# Designing a minibinder for toxin YoeB

The target is toxin YoeB from the Parcubacteria group.

Target sequence: MNLLKTKNYIKSTSSLPKKDQVMVLKQERLLAKDMFDSRLHTKKLSGFLNDKVFSFRITRNYRGIFRLSSNDIILFAIGHRKDIYDSLN

Starting binder sequence: QSAPDLYEETLDAIRRYPDDPRAIERWVARRFELDDRQRRHLRRLIARAYREARRRGPEVAWRGLALQVEITFATPEQIEELRRALEAAQQ

Here is the predicted structure of the unmutated complex.
Amino acid sequence: MNLLKTKNYIKSTSSLPKKDQVMVLKQERLLAKDMFDSRLHTKKLSGFLNDKVFSFRITRNYRGIFRLSSNDIILFAIGHRKDIYDSLN
Amino acid sequence: QSAPDLYEETLDAIRRYPDDPRAIERWVARRFELDDRQRRHLRRLIARAYREARRRGPEVAWRGLALQVEITFATPEQIEELRRALEAAQQ
């Protein structure tokens, strides 16, 4: 599957510590290959008009947010798990 | 003029009209070409953001609303346009 990255996602990635940016690349490779890979801990998010919005694990503390659209995965944000879910509620 | 940043555009619009939820609704509906169902959903998101602003402060609420708007309403076409613009700028 193709990963499409919003500018916000790119900025979110660039603001992480360098070691976490390396994990972003690793997890993105898994996501593009199989979004249900167990290492991603993919979780469907409720409360959106579109029911194809998910989070996935970067590290213990960081999550990425994406929407599935046809054959594309659109990546919107990376944030700390304590903050990112509160922003969406 | 750099490639569009829908999140920042939306956040800027929200910050421009912090006391005018109808102006925010009109701006978003126009920018994302929302239909009636999407516009009704947007009104609920805005109302929730105003409640969050009272509870947790305006900045946290406005950032959350801008993210919700982008996640919910950005089209694949808008995202593809951004990708092409970024590629062109790098060449």

The structures, and whether each change strengthens or weakens binding, come from computation and have not been checked by measurement.

## The two ends of the binder

Q: The starting binder serves as the template, meaning the best design so far. What happens when it takes the replacements D5E and L82V?

A: The variant is predicted to bind more weakly. In the binder's opening loop, D5 forms a salt bridge with target K11. The longer E5 still touches target K7 but trades that bridge for a hydrogen bond to the backbone of target N8. In helix 5, L82 has no steady contact and V82 only grazes target K7. The lost charge pair may matter, but the two replacements cannot be separated.

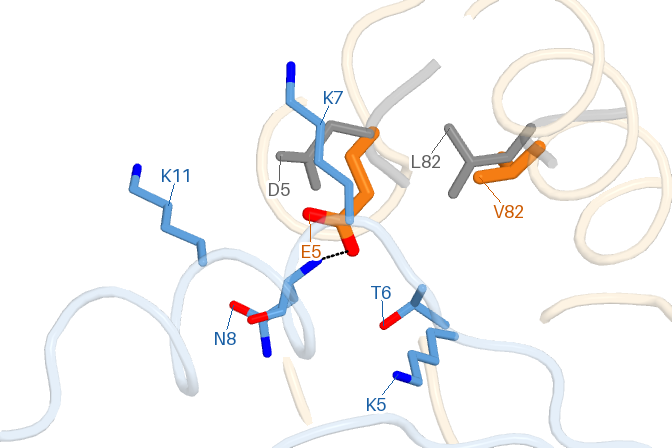
D5E and L82V near target K7, N8 and K11, with old side chains in gray, new ones in orange and target residues in blue. Each close-up shows one of several predicted models, with close polar atoms joined by dashes; the text counts only contacts that most of the models share.

Q: How does the template respond to F73T together with L82I?

A: The variant scores level with it. F73, in helix 4, only brushes target L49 and R67, and T73 brushes R67 alone. Neither leucine nor isoleucine at binder position 82 makes steady contact here. Binder H41 and A74 gain contacts without a net benefit, and the template stays.

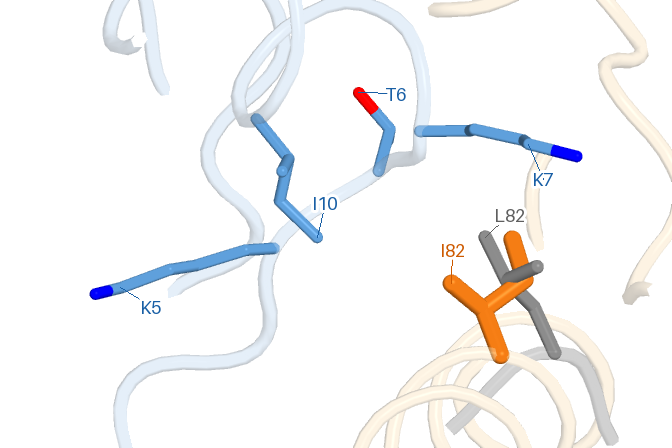
L82I beside target K5, T6, K7 and I10.

Q: What follows from pairing Y7F in helix 1 with E70R in helix 4?

A: Predicted binding is far weaker. Binder F7 lies against target N8, as the tyrosine does. Binder E70 rests on target T6 and F76, whereas R70 keeps only F76. A longer side chain of opposite charge may fit poorly there, which makes E70R the likelier cause, though this pair cannot prove it.

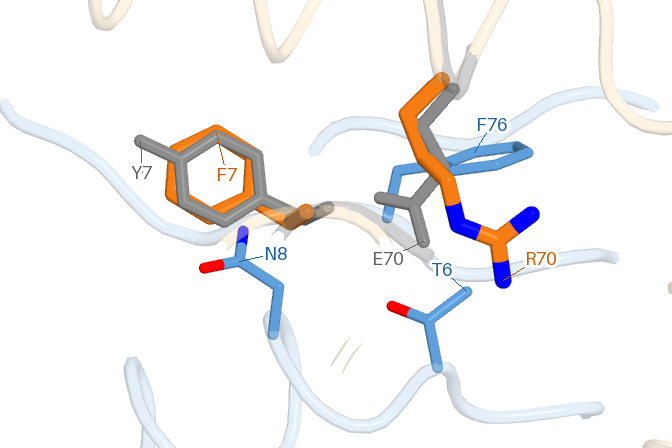
E70R and Y7F with target T6, N8 and F76.

Q: What does S2D do in the opening loop?

A: It is expected neither to help nor to hurt. Binder S2 scarcely reaches target K7, while D2 lies against it and forms a salt bridge. A charge pair on an exposed chain end may gain little over contact with water. The template is unchanged.

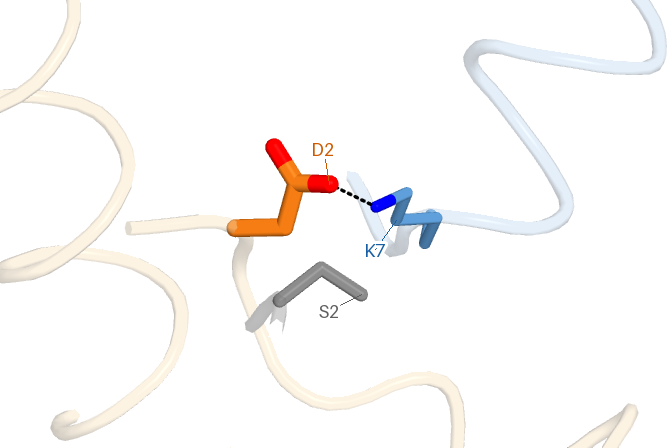
S2D next to target K7.

Q: How does Y7F fare alongside E77R in helix 5?

A: This variant scores above the template. Binder position 7 loses its hydroxyl and remains against target N8, and neither E77 nor R77 holds a steady contact with the target. The contacts do not explain the gain, and neither replacement can take sole credit. Both enter the new template.

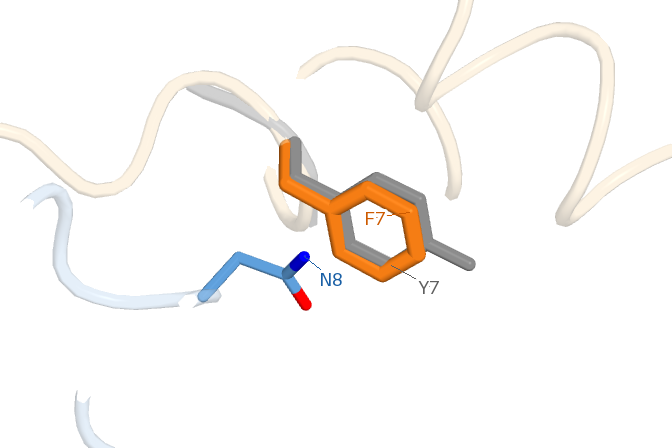
Y7F beside target N8.

## Helices 4 and 5

Q: What is the effect of L82S alone?

A: It is expected to hurt. In the current template, binder L82 sits against target T6, whereas the small, polar S82 only grazes target K7. Binder I79 picks up contacts with target L4, T6 and F76, evidently without compensating. Position 82 seems to benefit from a sizeable nonpolar side chain.

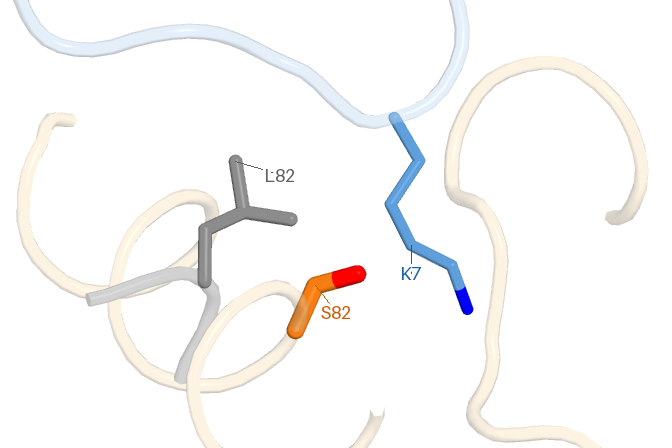
L82S near target K7, with the old binder laid onto the new pose.

Q: What about T72W, in helix 4?

A: The variant scores below the template. Binder T72 lightly touches target F48, L49 and R67, while the much larger tryptophan presses against target S46, G47 and V53. Meanwhile binder Q38 loses target L49, and binder Q68 loses target F48. The ring may gain its contacts by disturbing its neighbours' fit.

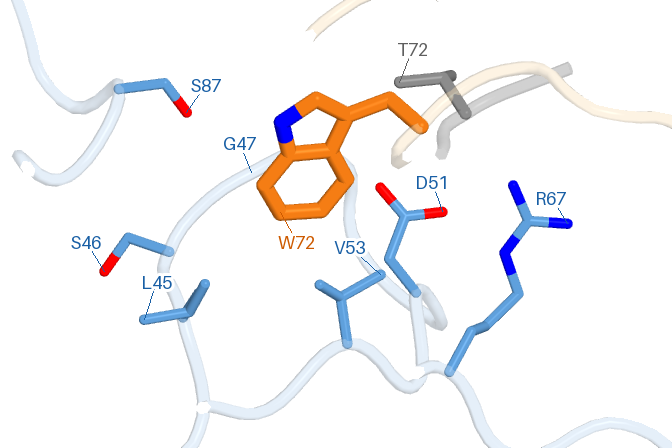
T72W among target S46, G47, V53 and R67.

Q: How does E70L compare with the template?

A: It is predicted to bind far more weakly. Leucine keeps target F76 and adds a backbone hydrogen bond to target R67, but gives up target T6. The binder shifts position, and its D5 loses both target K7 and the salt bridge to target K11. Although leucine suits an aromatic neighbour, glutamate's polar tip may be needed near T6 to keep the binder seated.

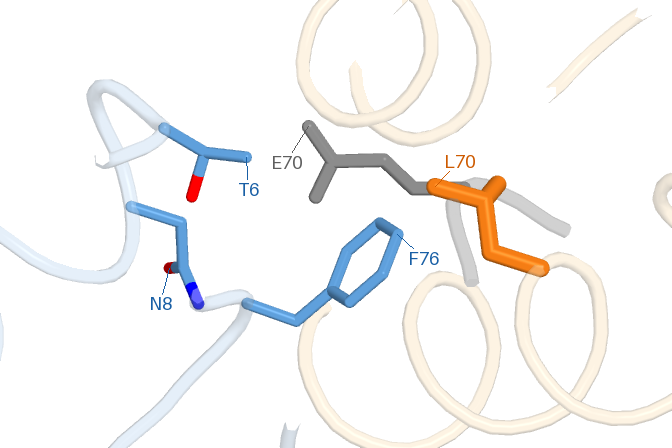
E70L with target T6, N8 and F76.

## Helix 1 and the start of helix 4

Q: What happens when F7A removes the ring at binder position 7?

A: Predicted binding is about the same. Alanine still touches target N8, suggesting that this contact needs no aromatic ring. The template keeps F7.

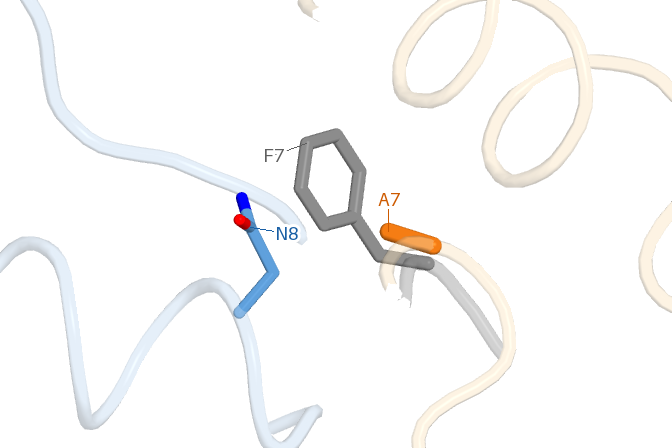
F7A beside target N8.

Q: What does the neighbouring replacement E8D do?

A: The variant scores on a par with the template. Both acids form a salt bridge from helix 1 to target K11, whose flexible side chain can probably accommodate either length. Binder E8 stays.

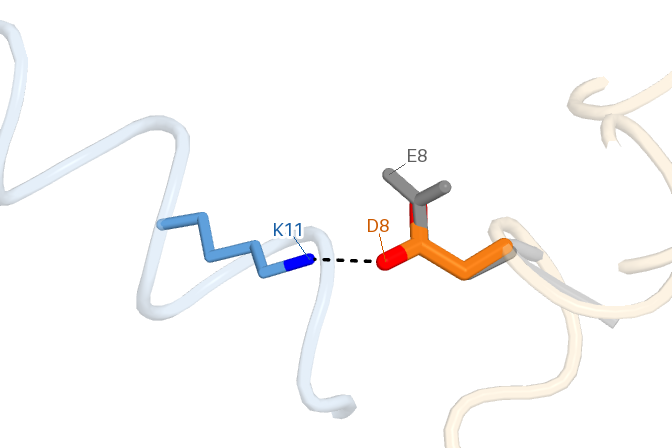
E8D next to target K11.

Q: How does V60A, in helix 4, affect the design?

A: No real change in binding is predicted. Neither valine nor alanine has steady contact with the target, so trimming this side chain removes nothing from the interface. The template retains V60.

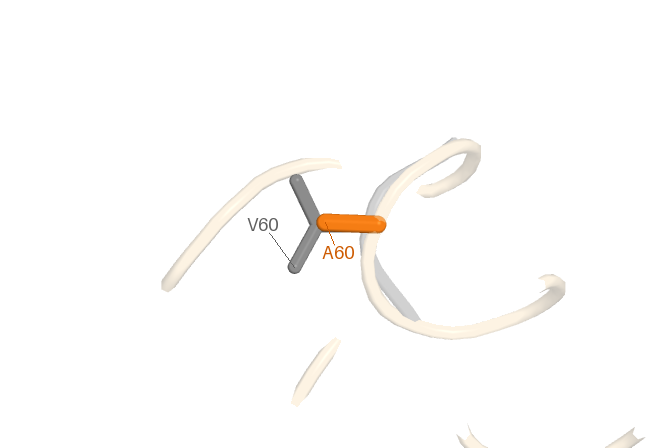
V60A, with no target residue close enough to be drawn.

## Helix 5 and the loop before it

Q: What comes of I79L, in helix 5?

A: The variant is predicted to bind more weakly. Both side chains rest on target I74, and the only contact lost is a distant hydrogen bond from binder S2 to target K7. The contacts offer little explanation, though isoleucine's branching close to the backbone may fit this spot better.

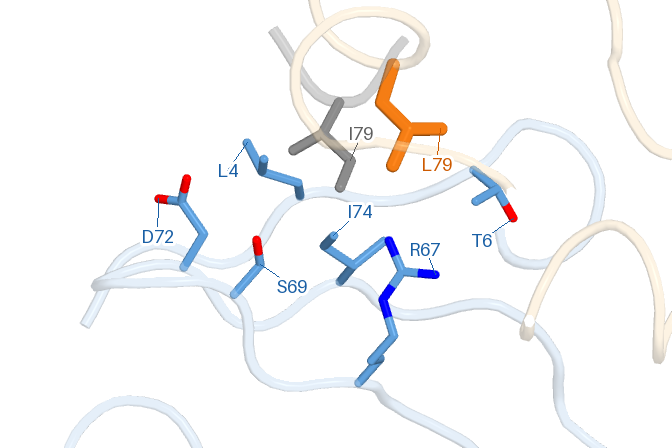
I79L near target L4, T6, D72 and I74.

Q: What does A74L do in the loop between helices 4 and 5?

A: It is expected to help. Binder A74 makes a backbone hydrogen bond to target R67 and touches target F76. Leucine preserves both and also reaches target I74. Covering more of this nonpolar strand surface probably accounts for the gain, even though binder R48 loses its contacts with target N89. A74L joins Y7F and E77R in the template.

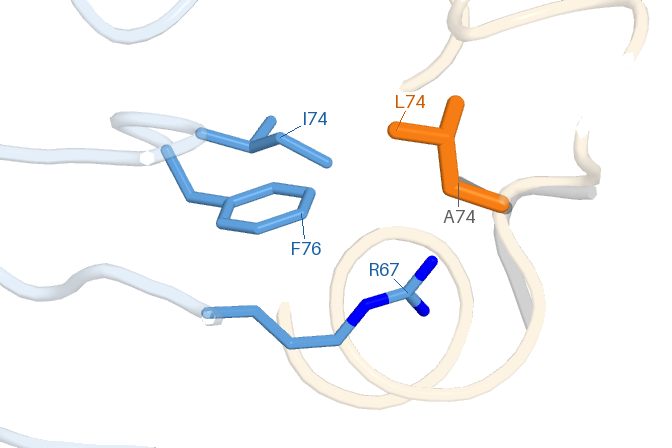
A74L with target R67, I74 and F76.

Q: How does L86Q fare, farther along helix 5?

A: It scores about even with the template. Binder L86 only skims target L3 and L4. Glutamine lies against L4 and hydrogen bonds to the backbone of target L3 and K5. These bonds may simply replace ones made with water, and the replacement is not kept.

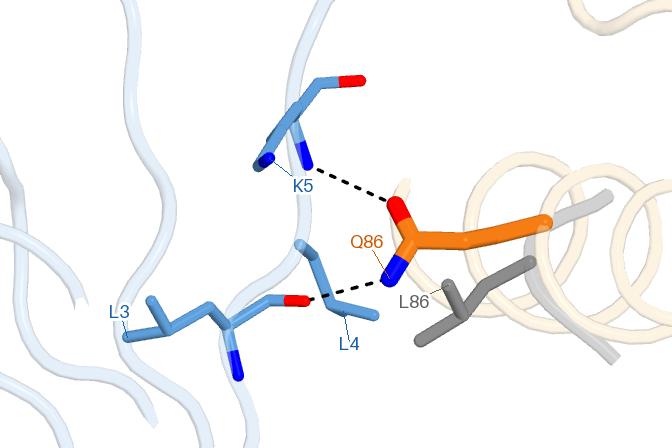
L86Q beside target L3, L4 and K5.

## Contacts along the target's two ends

Q: What happens with A3T in the opening loop and R48Y in helix 3?

A: Together they are expected to make little difference. Binder position 3 hydrogen bonds to target K7 through its backbone, which either residue can supply. Binder R48 now hardly touches target L88 and N89, while Y48 settles against N89. A contact with the target's last residue may be too loose to count for much, and the template stays.

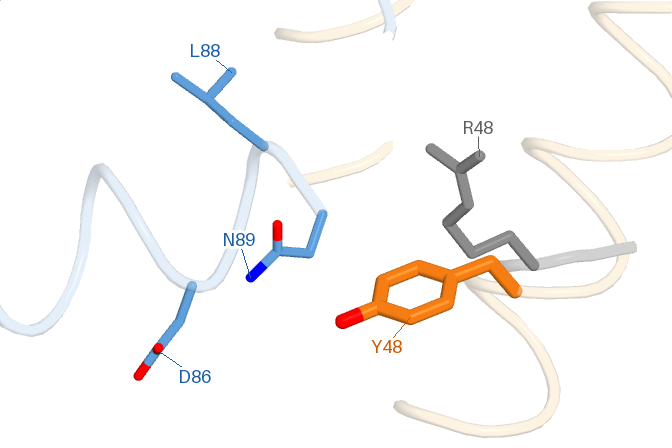
R48Y near target D86, L88 and N89.

Q: What is the effect of Q68H, in helix 4?

A: The variant is predicted to bind about as tightly as the template. Binder Q68 touches target L88 and hydrogen bonds to its backbone, whereas histidine lies against target F48 instead. One set of contacts seems to offset the other, and Q68 remains.

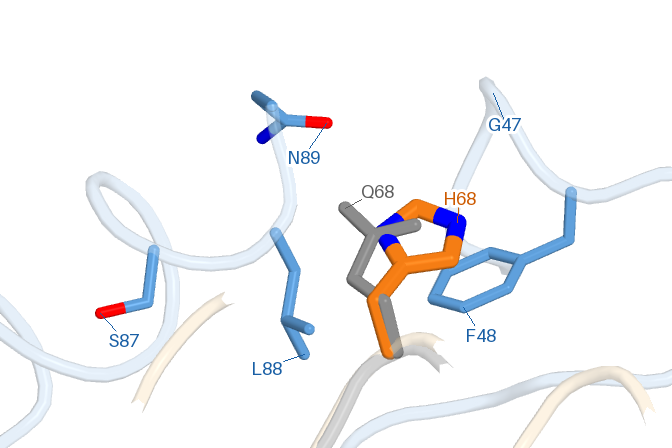
Q68H among target F48, S87 and L88.

Q: How do E70M and L82S behave together?

A: The variant scores far below the template. Like arginine and leucine, methionine at binder position 70 keeps target F76 but loses T6. Binder L82 rests on target L4 and T6, while S82 has no steady contact. Binder S2 and A3 also release target K7, and binder L74 leaves target I74. Both replacements probably contribute, since L82S and another change at position 70 are each predicted to hurt alone.

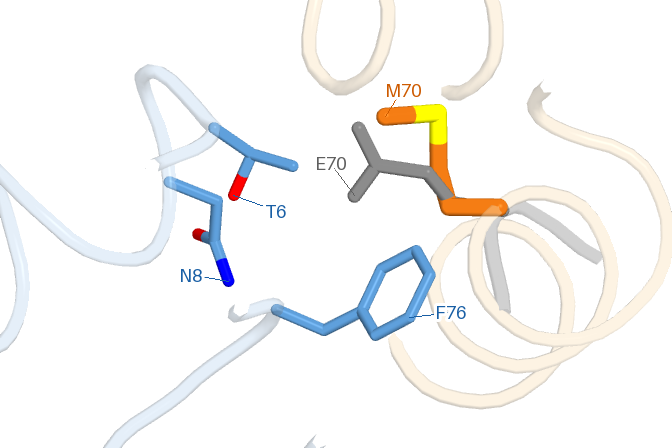
E70M with target T6, N8 and F76.

Q: What does R56L do in helix 3?

A: Predicted binding is essentially unchanged. Binder R56 touches target D86 and forms a salt bridge with it, while leucine makes no steady contact. The hydrogen bond from binder S2 to target K7 also disappears, so neither interaction looks essential, perhaps because water readily replaces both. The template keeps R56.

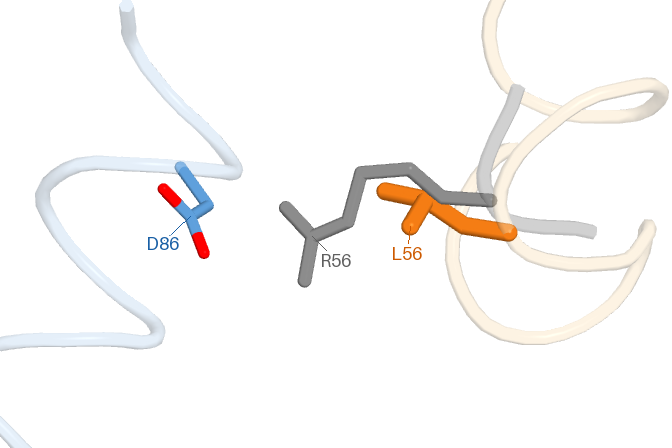
R56L near target D86.

## What YoeB wants from a binder

The best design carries Y7F, E77R and A74L. It scores far above the starting binder, and its interface is predicted with confidence.

Final binder sequence: QSAPDLFEETLDAIRRYPDDPRAIERWVARRFELDDRQRRHLRRLIARAYREARRRGPEVAWRGLALQVEITFLTPRQIEELRRALEAAQQ

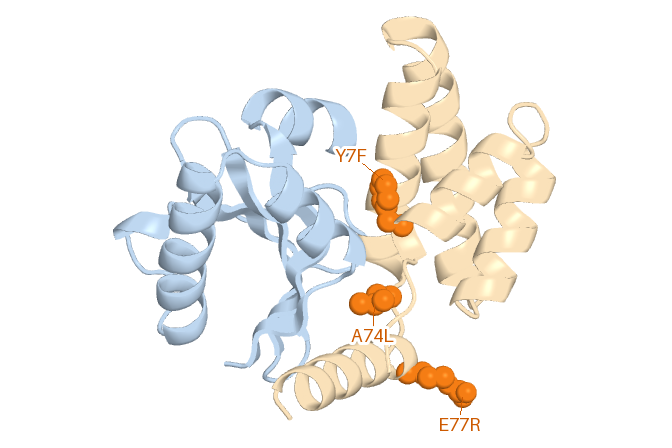
The final complex, with the target in pale blue, the binder in pale orange and the side chains that differ from the start as orange spheres.

The predictions favor nonpolar cover for the target's strands. Binder I71 rests on target F48, V53 and F76, and binder L67 on target A77 and L88, though neither position is varied here. Leucine is preferred to alanine at binder position 74, where it spans target I74 and F76. Isoleucine is preferred to leucine at position 79, and leucine to serine at position 82, beside target L4 and T6. The backbones of binder I71, T72 and L74 hydrogen bond to target R67.

The clearest preference is for glutamate at binder position 70, against target T6 and F76: every variant that replaces it is predicted to bind far more weakly. The predictions also argue against tryptophan at binder position 72. They tentatively favor keeping binder D5, paired with target K11, and keeping F7 and R77, whose joint benefit is unexplained.

Elsewhere the modelled interface is tolerant. Binder position 7 accepts alanine, position 8 takes either acid, and position 68 takes glutamine or histidine. Adding polar contacts at binder positions 2 and 86, or removing the salt bridge at position 56, changes little. The predictions favor a close fit over the target's strands more than extra polar contacts around the rim.